Designing a nanobody against a glyoxalase

The target is a glyoxalase from Candidatus Rokubacteria bacterium.

Target sequence: MASTSPFHLAFTVRDIGETRAFFGGLLGCAEGFVSDTRVDFDFFGNHLVAHVRRDTAPVAGNIQTDEQRIPLPHFGVILDLAAWETLAERLRGQGTKFLLEPRVRGKGAHEQAVMFLTDPSGNTFEFKGLKDPTPAQLLARR

Starting nanobody, numbered sequentially along the chain: EVQLVESGGGVVQPGGSLRLSCVASRIIVSSVPMAWYRQTPGNQRDWLATIFNDGRIVYADSVKGRFTVSRDNAKNTVYLQMNSLRPEDTALYYCRDFNGNYWGQGTLVTVSS

A model of the two together, with the target as the first chain:
Amino acid sequence: MASTSPFHLAFTVRDIGETRAFFGGLLGCAEGFVSDTRVDFDFFGNHLVAHVRRDTAPVAGNIQTDEQRIPLPHFGVILDLAAWETLAERLRGQGTKFLLEPRVRGKGAHEQAVMFLTDPSGNTFEFKGLKDPTPAQLLARR
Amino acid sequence: EVQLVESGGGVVQPGGSLRLSCVASRIIVSSVPMAWYRQTPGNQRDWLATIFNDGRIVYADSVKGRFTVSRDNAKNTVYLQMNSLRPEDTALYYCRDFNGNYWGQGTLVTVSS
Repeated sequence: MASTSPFHLAFTVRDIGETRAFFGGLLGCAEGFVSDTRVDFDFFGNHLVAHVRRDTAPVAGNIQTDEQRIPLPHFGVILDLAAWETLAERLRGQGTKFLLEPRVRGKGAHEQAVMFLTDPSGNTFEFKGLKDPTPAQLLARR
Repeated sequence: EVQLVESGGGVVQPGGSLRLSCVASRIIVSSVPMAWYRQTPGNQRDWLATIFNDGRIVYADSVKGRFTVSRDNAKNTVYLQMNSLRPEDTALYYCRDFNGNYWGQGTLVTVSS
């Protein structure tokens, strides 16, 4: 069985502890290496590394979507629908304040579930839910 | 609008204890993650601990074992029990709705001999 290559993202945060509370505590991500200045996460099968910069601030860029302006860059994962629904229920149960609340957009075969969160340091994360989210299907005609 | 009022700060000697309170209105402390932060002049606020609405608590390494968070839902109040206080714990202490932008006014803790 061929393995997929995990995505790797390094990004800045203002505090390691609150970042662990967000990704580990709220999102349920398993941790890897942890120090005063760095924490690694298993982010839905991908490798995220948060590095401390105390002056980390929200990004200024954005893009208009159908619903609202969304910060750029943003990062995230595409999950199958069941996993996305489980995550959305967990986050709602924790009283999460979403940047874009869990919803389904598009019609018929183009339906996708979506939600956006902001971490405590102002980084924006998108969680998209699709049936059979394979790279080939993501690149297929829209 | 949400209000958070911290109290219980004061002057204490090293090794002493204080209990801080955060009384909330127009938000239910058991329905959102609540957090404690502290700040020294000229610095950003430092995260100390978060209590999640399911009761799980995570602590900053710098206070783990010395500070304890608890919650009284009937009083809509979150507490920070601070033991074995050190001079470096001197700061203005805030509570916060962890996922939101609601902060209290802060309560001052001074640890000095």

All structures here, and all judgments of whether a change strengthens, weakens or preserves binding, are computed rather than measured.

Trial 1 makes two substitutions in the starting binder, F52Y and N99L. Phe52, in CDR2, rests against the target's Ala21, Gly25 and Leu26, while Asn99, in CDR3, lies on its Leu26 and Thr96. Due to the pair, the predicted interaction is reinforced, and this design becomes the current lead. Tyr52 gives up Leu26 but hydrogen bonds to the backbone of Ala21, and Leu99 adds contact with the target's Phe22. The binder's Trp47 loses Ala21, and its Arg56 is no longer close to the like charge of target Arg90. A hydroxyl that finds a partner and a leucine on a hydrophobic patch are both plausible gains, so neither can take sole credit.

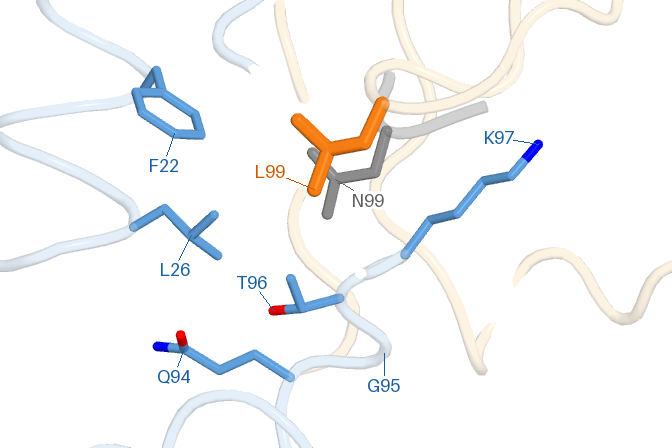
N99L near target Phe22, Leu26 and Thr96, with the old side chain gray, the new one orange and the target's residues blue. Each close-up shows one of several predicted models, with close polar atoms joined by dashes; only those that persist from model to model count as bonds in the text.

Trial 2 applies Y52N and F98L to the current lead. Tyr52 has the contacts just described, and Phe98, in CDR3, lies against the target's Glu18, Ala21 and Pro120. Following these substitutions, predicted binding is greatly reduced. The variant cannot be placed reliably on the target, so there are no new contacts to read. Both changes replace a broad aromatic ring with something smaller, and either could remove packing that holds the binder in place.

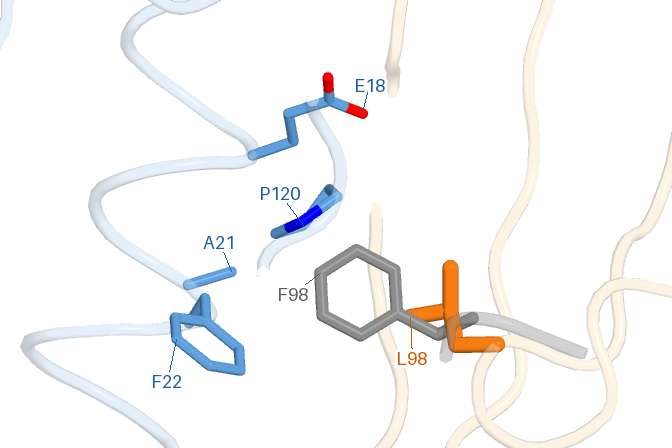
F98L, laid onto the earlier design's pose, beside target Glu18, Ala21, Phe22 and Pro120.

Trial 3 is N53G, in CDR2. Asn53 leans on the target's Gln94 and hydrogen bonds to the backbone at Gly93 and Gln94, at the end of a helix. It would seem that N53G leaves predicted affinity lower, and the current lead stays. Gly53 only grazes Gln94. The binder's Tyr52 regains Leu26 and its Asp97 forms a salt bridge with target Lys97, but in this setting those gains apparently do not make up for the lost hydrogen bonds.

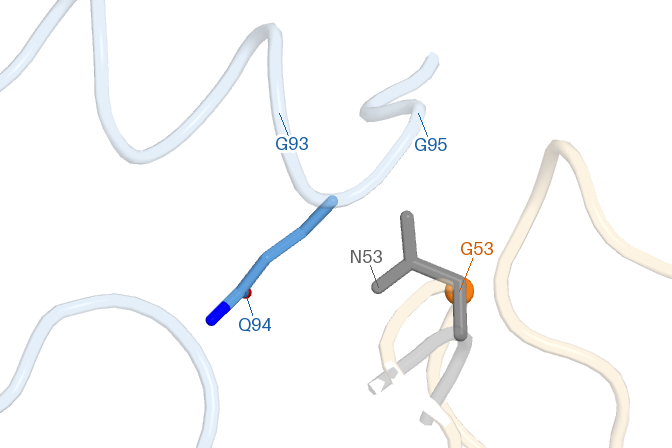
N53G beside target Gly93, Gln94 and Gly95.

Trial 4 combines R56I and G100A. Arg56, in CDR2, hydrogen bonds to the backbone of the target's Gly25, and Gly100, in CDR3, just brushes its Lys97. Due to these substitutions, the modelled interaction is severely undermined, and both are set aside. No dependable binding mode emerges. Isoleucine's side chain cannot donate a hydrogen bond, and alanine restricts backbone shapes that glycine allows, so either change could be responsible.

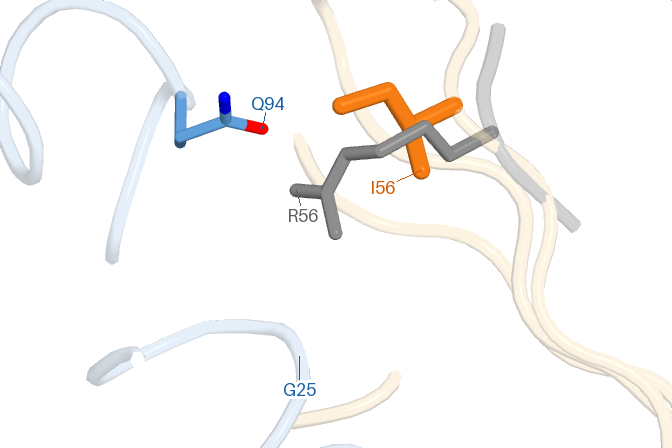
R56I beside target Gly25 and Gln94.

Trial 5 is G100Y alone, again at the glycine that skims the target's Lys97. Following G100Y, binding is predicted to be sharply reduced, and the current lead is retained. The variant has no trustworthy position on the target. The loop may need glycine's flexibility, or there may be no room for a ring. A residue that contributes almost no contact is not necessarily free to change.

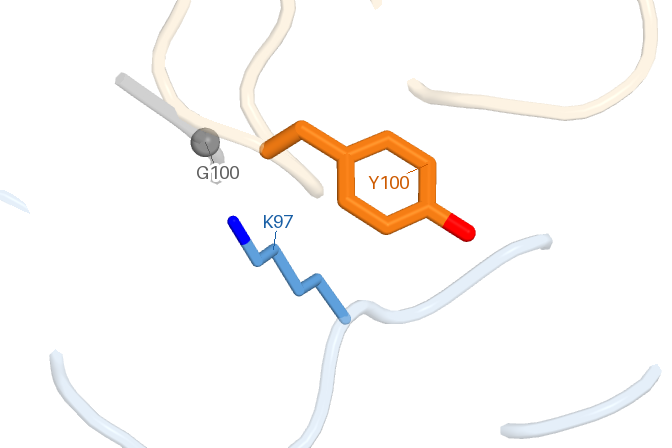
G100Y, laid onto the earlier design's pose, beside target Lys97.

Trial 6 pairs N53H with L99Y. Asn53 bonds to the target backbone at Gly93 and Gln94, and Leu99 sits against the target's Phe22, Leu26 and Thr96. It would seem that the pair leaves computed affinity far lower, so neither is kept. How this variant would sit is uncertain. Histidine may not reproduce asparagine's bonding geometry, and tyrosine may be too long or too polar for leucine's site, but the trial cannot separate these possibilities.

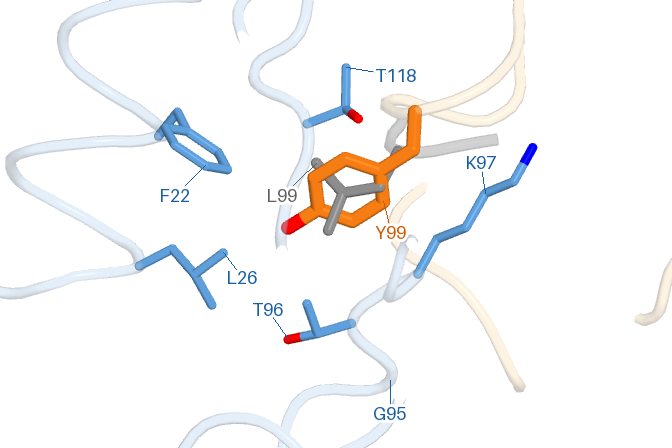
L99Y among target Phe22, Leu26, Thr96 and Thr118.

Trial 7 is V58F, in CDR2, where the short valine hardly reaches the target's Ala21. Due to V58F, the predicted interaction is strongly reinforced, and the variant becomes the current lead. Phe58 lies across the target's Ala21 and Gly25. These small residues are one helical turn apart and probably leave a shallow surface that a ring can cover. Other binder residues adjust too: Tyr37 packs against Glu18, Trp47 returns to Ala21, and Tyr52 stops packing on Ala21 while gaining a hydrogen bond to the backbone of Leu26.

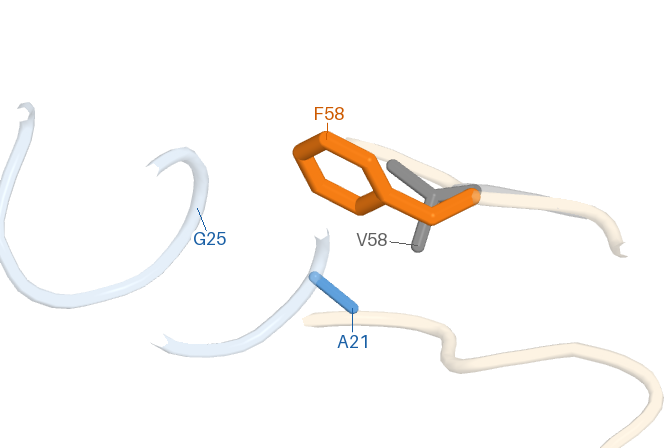
V58F beside target Ala21 and Gly25.

Trial 8 makes Y52A in this new lead. Tyr52 covers the target's Gly25 and Leu26 and hydrogen bonds to the backbone at Ala21 and Leu26. Following Y52A, modelled binding is greatly reduced, and tyrosine stays. Ala52 makes only glancing contact with Leu26. The binder's Phe98 picks up Leu26, but its Asp54 loses a hydrogen bond to target Gln94. Removing ring and hydroxyl together probably strips away a main anchor, which would also fit the result for Y52N in trial 2.

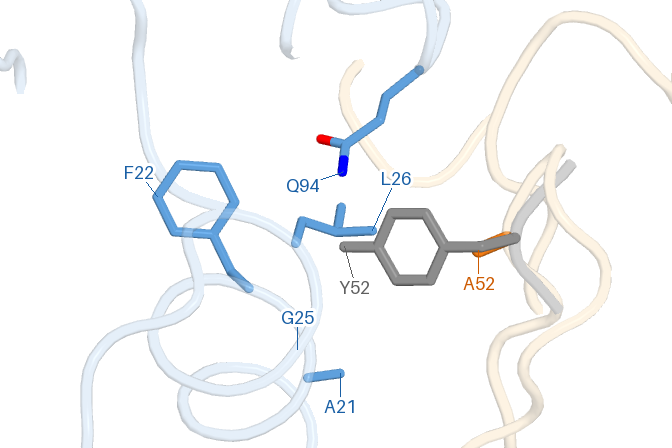
Y52A beside target Ala21, Gly25 and Leu26.

Trial 9 combines V32F and D54N. Val32, in CDR1, rests on the target's Gly95, and Asp54, in CDR2, hydrogen bonds to its Gln94. It would seem that these substitutions leave predicted affinity much lower, and both are dropped. No reliable complex is obtained. Phenylalanine might crowd a spot that valine already fills, and asparagine removes a charge from the bond to Gln94, so either could be the cause.

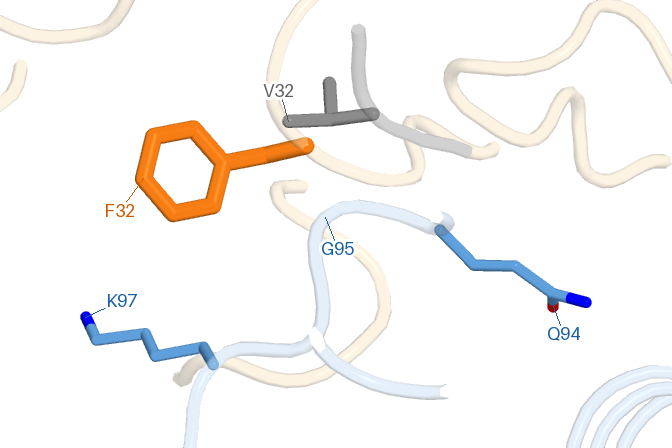
V32F beside target Gln94, Gly95 and Lys97.

Trial 10 makes L99F and G100K. Leu99 contacts the target's Phe22, Leu26 and Thr96, and Gly100 is at the edge of its Lys97. Due to the pair, the computed interaction is badly undermined, and the current lead stands. The new residues touch the same partners as the old ones, so their own contacts do not explain the drop. Elsewhere, the binder's Tyr52 and Asn53 gain contacts with Gln94, but its Tyr37 loses packing on Glu18, its Phe58 loses Ala21, and its Asp46 comes near the like charge of target Asp15. This suggests that the binder has shifted. All the variants so far that replace Gly100 fare poorly, although only G100Y isolates that position.

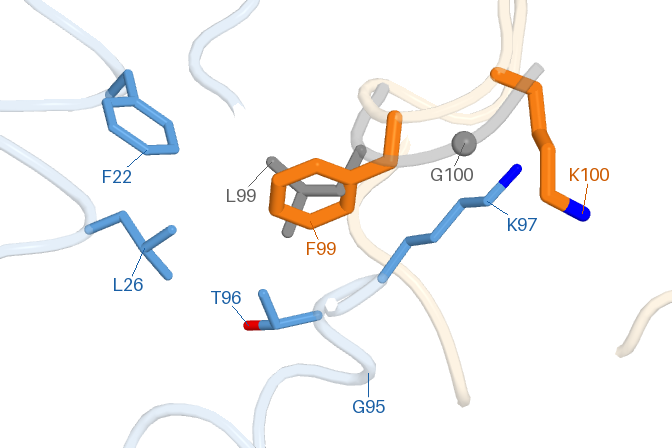
L99F and G100K beside target Phe22, Leu26, Thr96 and Lys97.

Trial 11 is D54L, at the aspartate that hydrogen bonds to the target's Gln94. Following D54L, predicted binding is steeply reduced, and the substitution is not carried forward. The variant finds no convincing placement. Leucine is similar to aspartate in shape but has neither its charge nor its bonding oxygens, so this site probably depends on more than filling space.

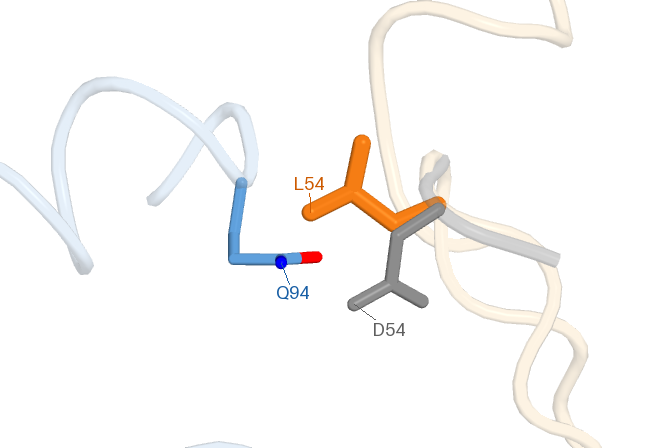
D54L beside target Gln94.

Trial 12 is F98W. Phe98 lies against the target's Glu18, Ala21 and Pro120. It would seem that F98W leaves predicted affinity higher, and this design becomes the current lead. Trp98 keeps those partners, extends to Phe22 and hydrogen bonds to Glu18. Tryptophan offers a wider ring system and an NH donor, which likely suits a hydrophobic patch bordered by an acid. The binder's Leu99 trades Leu26 for Pro120, and its Asn53 gains a hydrogen bond to the backbone of Gln94. The gain comes even though its Trp47 leaves Ala21 and its Arg96 loses a salt bridge with Glu18.

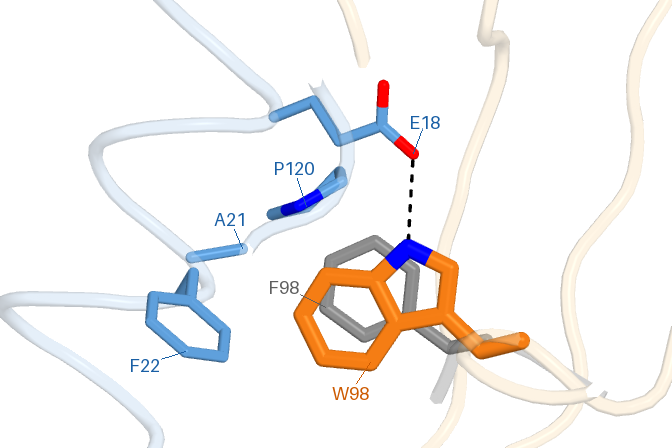
F98W beside target Glu18, Ala21, Phe22 and Pro120.

Trial 13 makes D54N on its own, with Asp54 still bonded to the target's Gln94. Due to D54N, the predicted interaction is greatly undermined, and aspartate is retained. Asn54 scarcely meets Gln94, and a salt bridge between binder Asp97 and target Lys97 does not compensate. Since both leucine and the near-identical asparagine do badly, the carboxylate itself appears to matter, perhaps as a stronger hydrogen bond acceptor. D54N alone could therefore account for trial 9, which leaves the effect of V32F unknown.

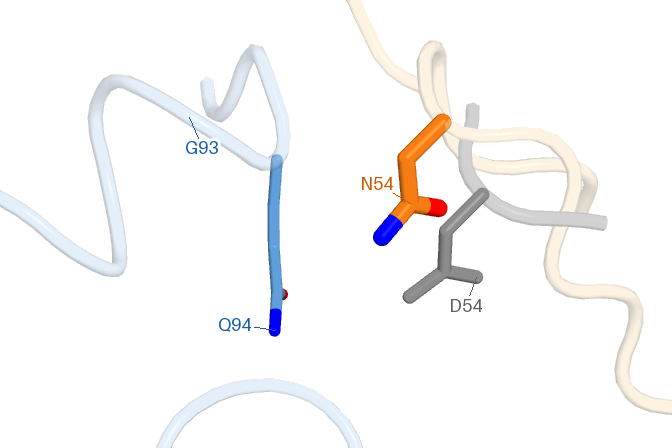
D54N beside target Gly93 and Gln94.

Trial 14 pairs S31Y with R56K. Ser31, in CDR1, lightly touches the target's Gln94 and Gly95. Arg56 bonds to the target backbone at Gly25, despite once more lying near the positive Arg90. Following these substitutions, computed binding is much reduced, and neither is kept. Tyr31 makes no more contact than serine does, and Lys56 has no stable partner, although the binder's Arg96 recovers its salt bridge with Glu18. Arginine's reach and bonding geometry may matter more than its charge. That would agree with trial 4, but neither trial changes position 56 alone.

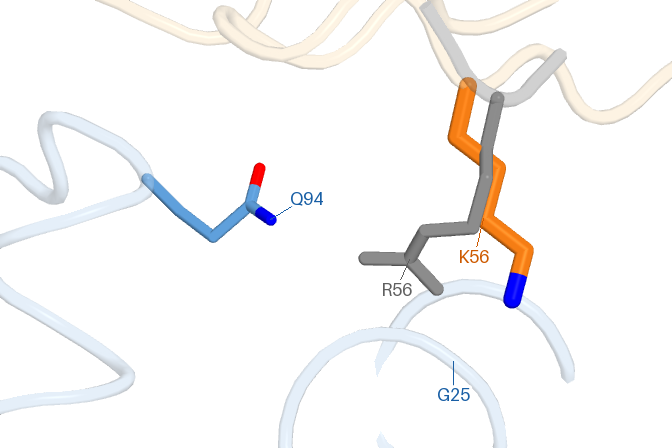
R56K beside target Gly25 and Gln94.

Trial 15 returns to N53G, now in a lead carrying Phe58 and Trp98. Asn53 again rests on the target's Gln94 and bonds to the backbone at Gly93 and Gln94. It would seem that N53G leaves predicted affinity about where it was, and the current lead keeps its asparagine. This time Gly53 uses its own backbone to hydrogen bond to that of Gln94. That bond, absent in trial 3, may stand in for the side chain, so the cost of a substitution can depend on the design around it.

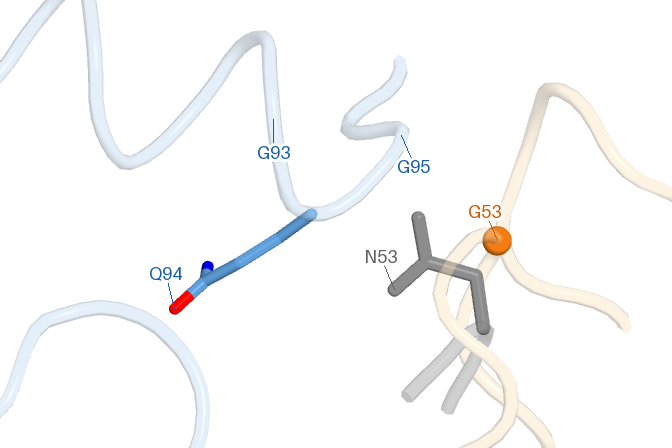
N53G beside target Gly93, Gln94 and Gly95.

The best design overall is the one from trial 12, carrying F52Y, V58F, F98W and N99L. It is predicted to bind far better than the starting nanobody, and its interface is modelled with confidence.

Final sequence: EVQLVESGGGVVQPGGSLRLSCVASRIIVSSVPMAWYRQTPGNQRDWLATIYNDGRIFYADSVKGRFTVSRDNAKNTVYLQMNSLRPEDTALYYCRDWLGNYWGQGTLVTVSS

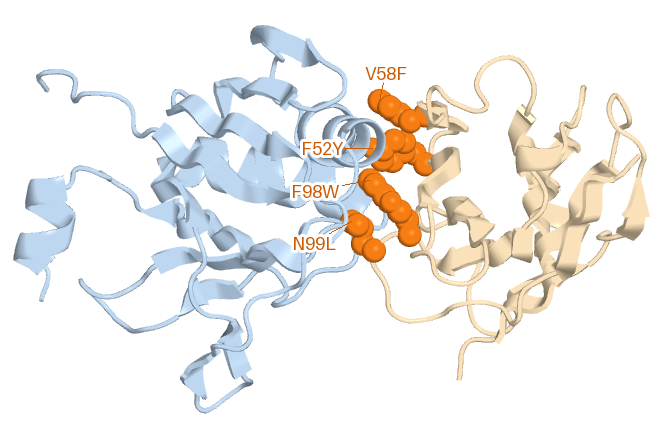
The whole final complex, with the target pale blue, the binder pale orange and the side chains that differ from the start as orange spheres.

The predictions favor a binder that covers the target helix bearing Glu18, Ala21, Gly25 and Leu26 with aromatic side chains. That means phenylalanine at binder position 58 over Ala21 and Gly25, tyrosine at 52 to combine packing with a backbone hydrogen bond, and tryptophan at 98 to bond to Glu18 while reaching Phe22 and Pro120. Leucine at 99 fits beside them, though it is never tested alone. In the binder's framework, Tyr37 and Trp47 also meet Glu18 and Asp46 forms a salt bridge with target Arg54, but none of these is varied.

Around that core, the predictions favor specific polar partners: aspartate at binder position 54 for the target's Gln94 and, less certainly, arginine at 56 for the backbone of Gly25. Asparagine at 53 is the safer choice, although glycine matches it in one setting. They argue against shrinking position 52, neutralizing 54 or replacing the glycine at 100, and, from paired substitutions only, against leucine at 98 or a ring at 99. Added bulk appears to help where it covers open target surface, as at 58 and 98, and even a conservative swap can be costly where it breaks a hydrogen bond.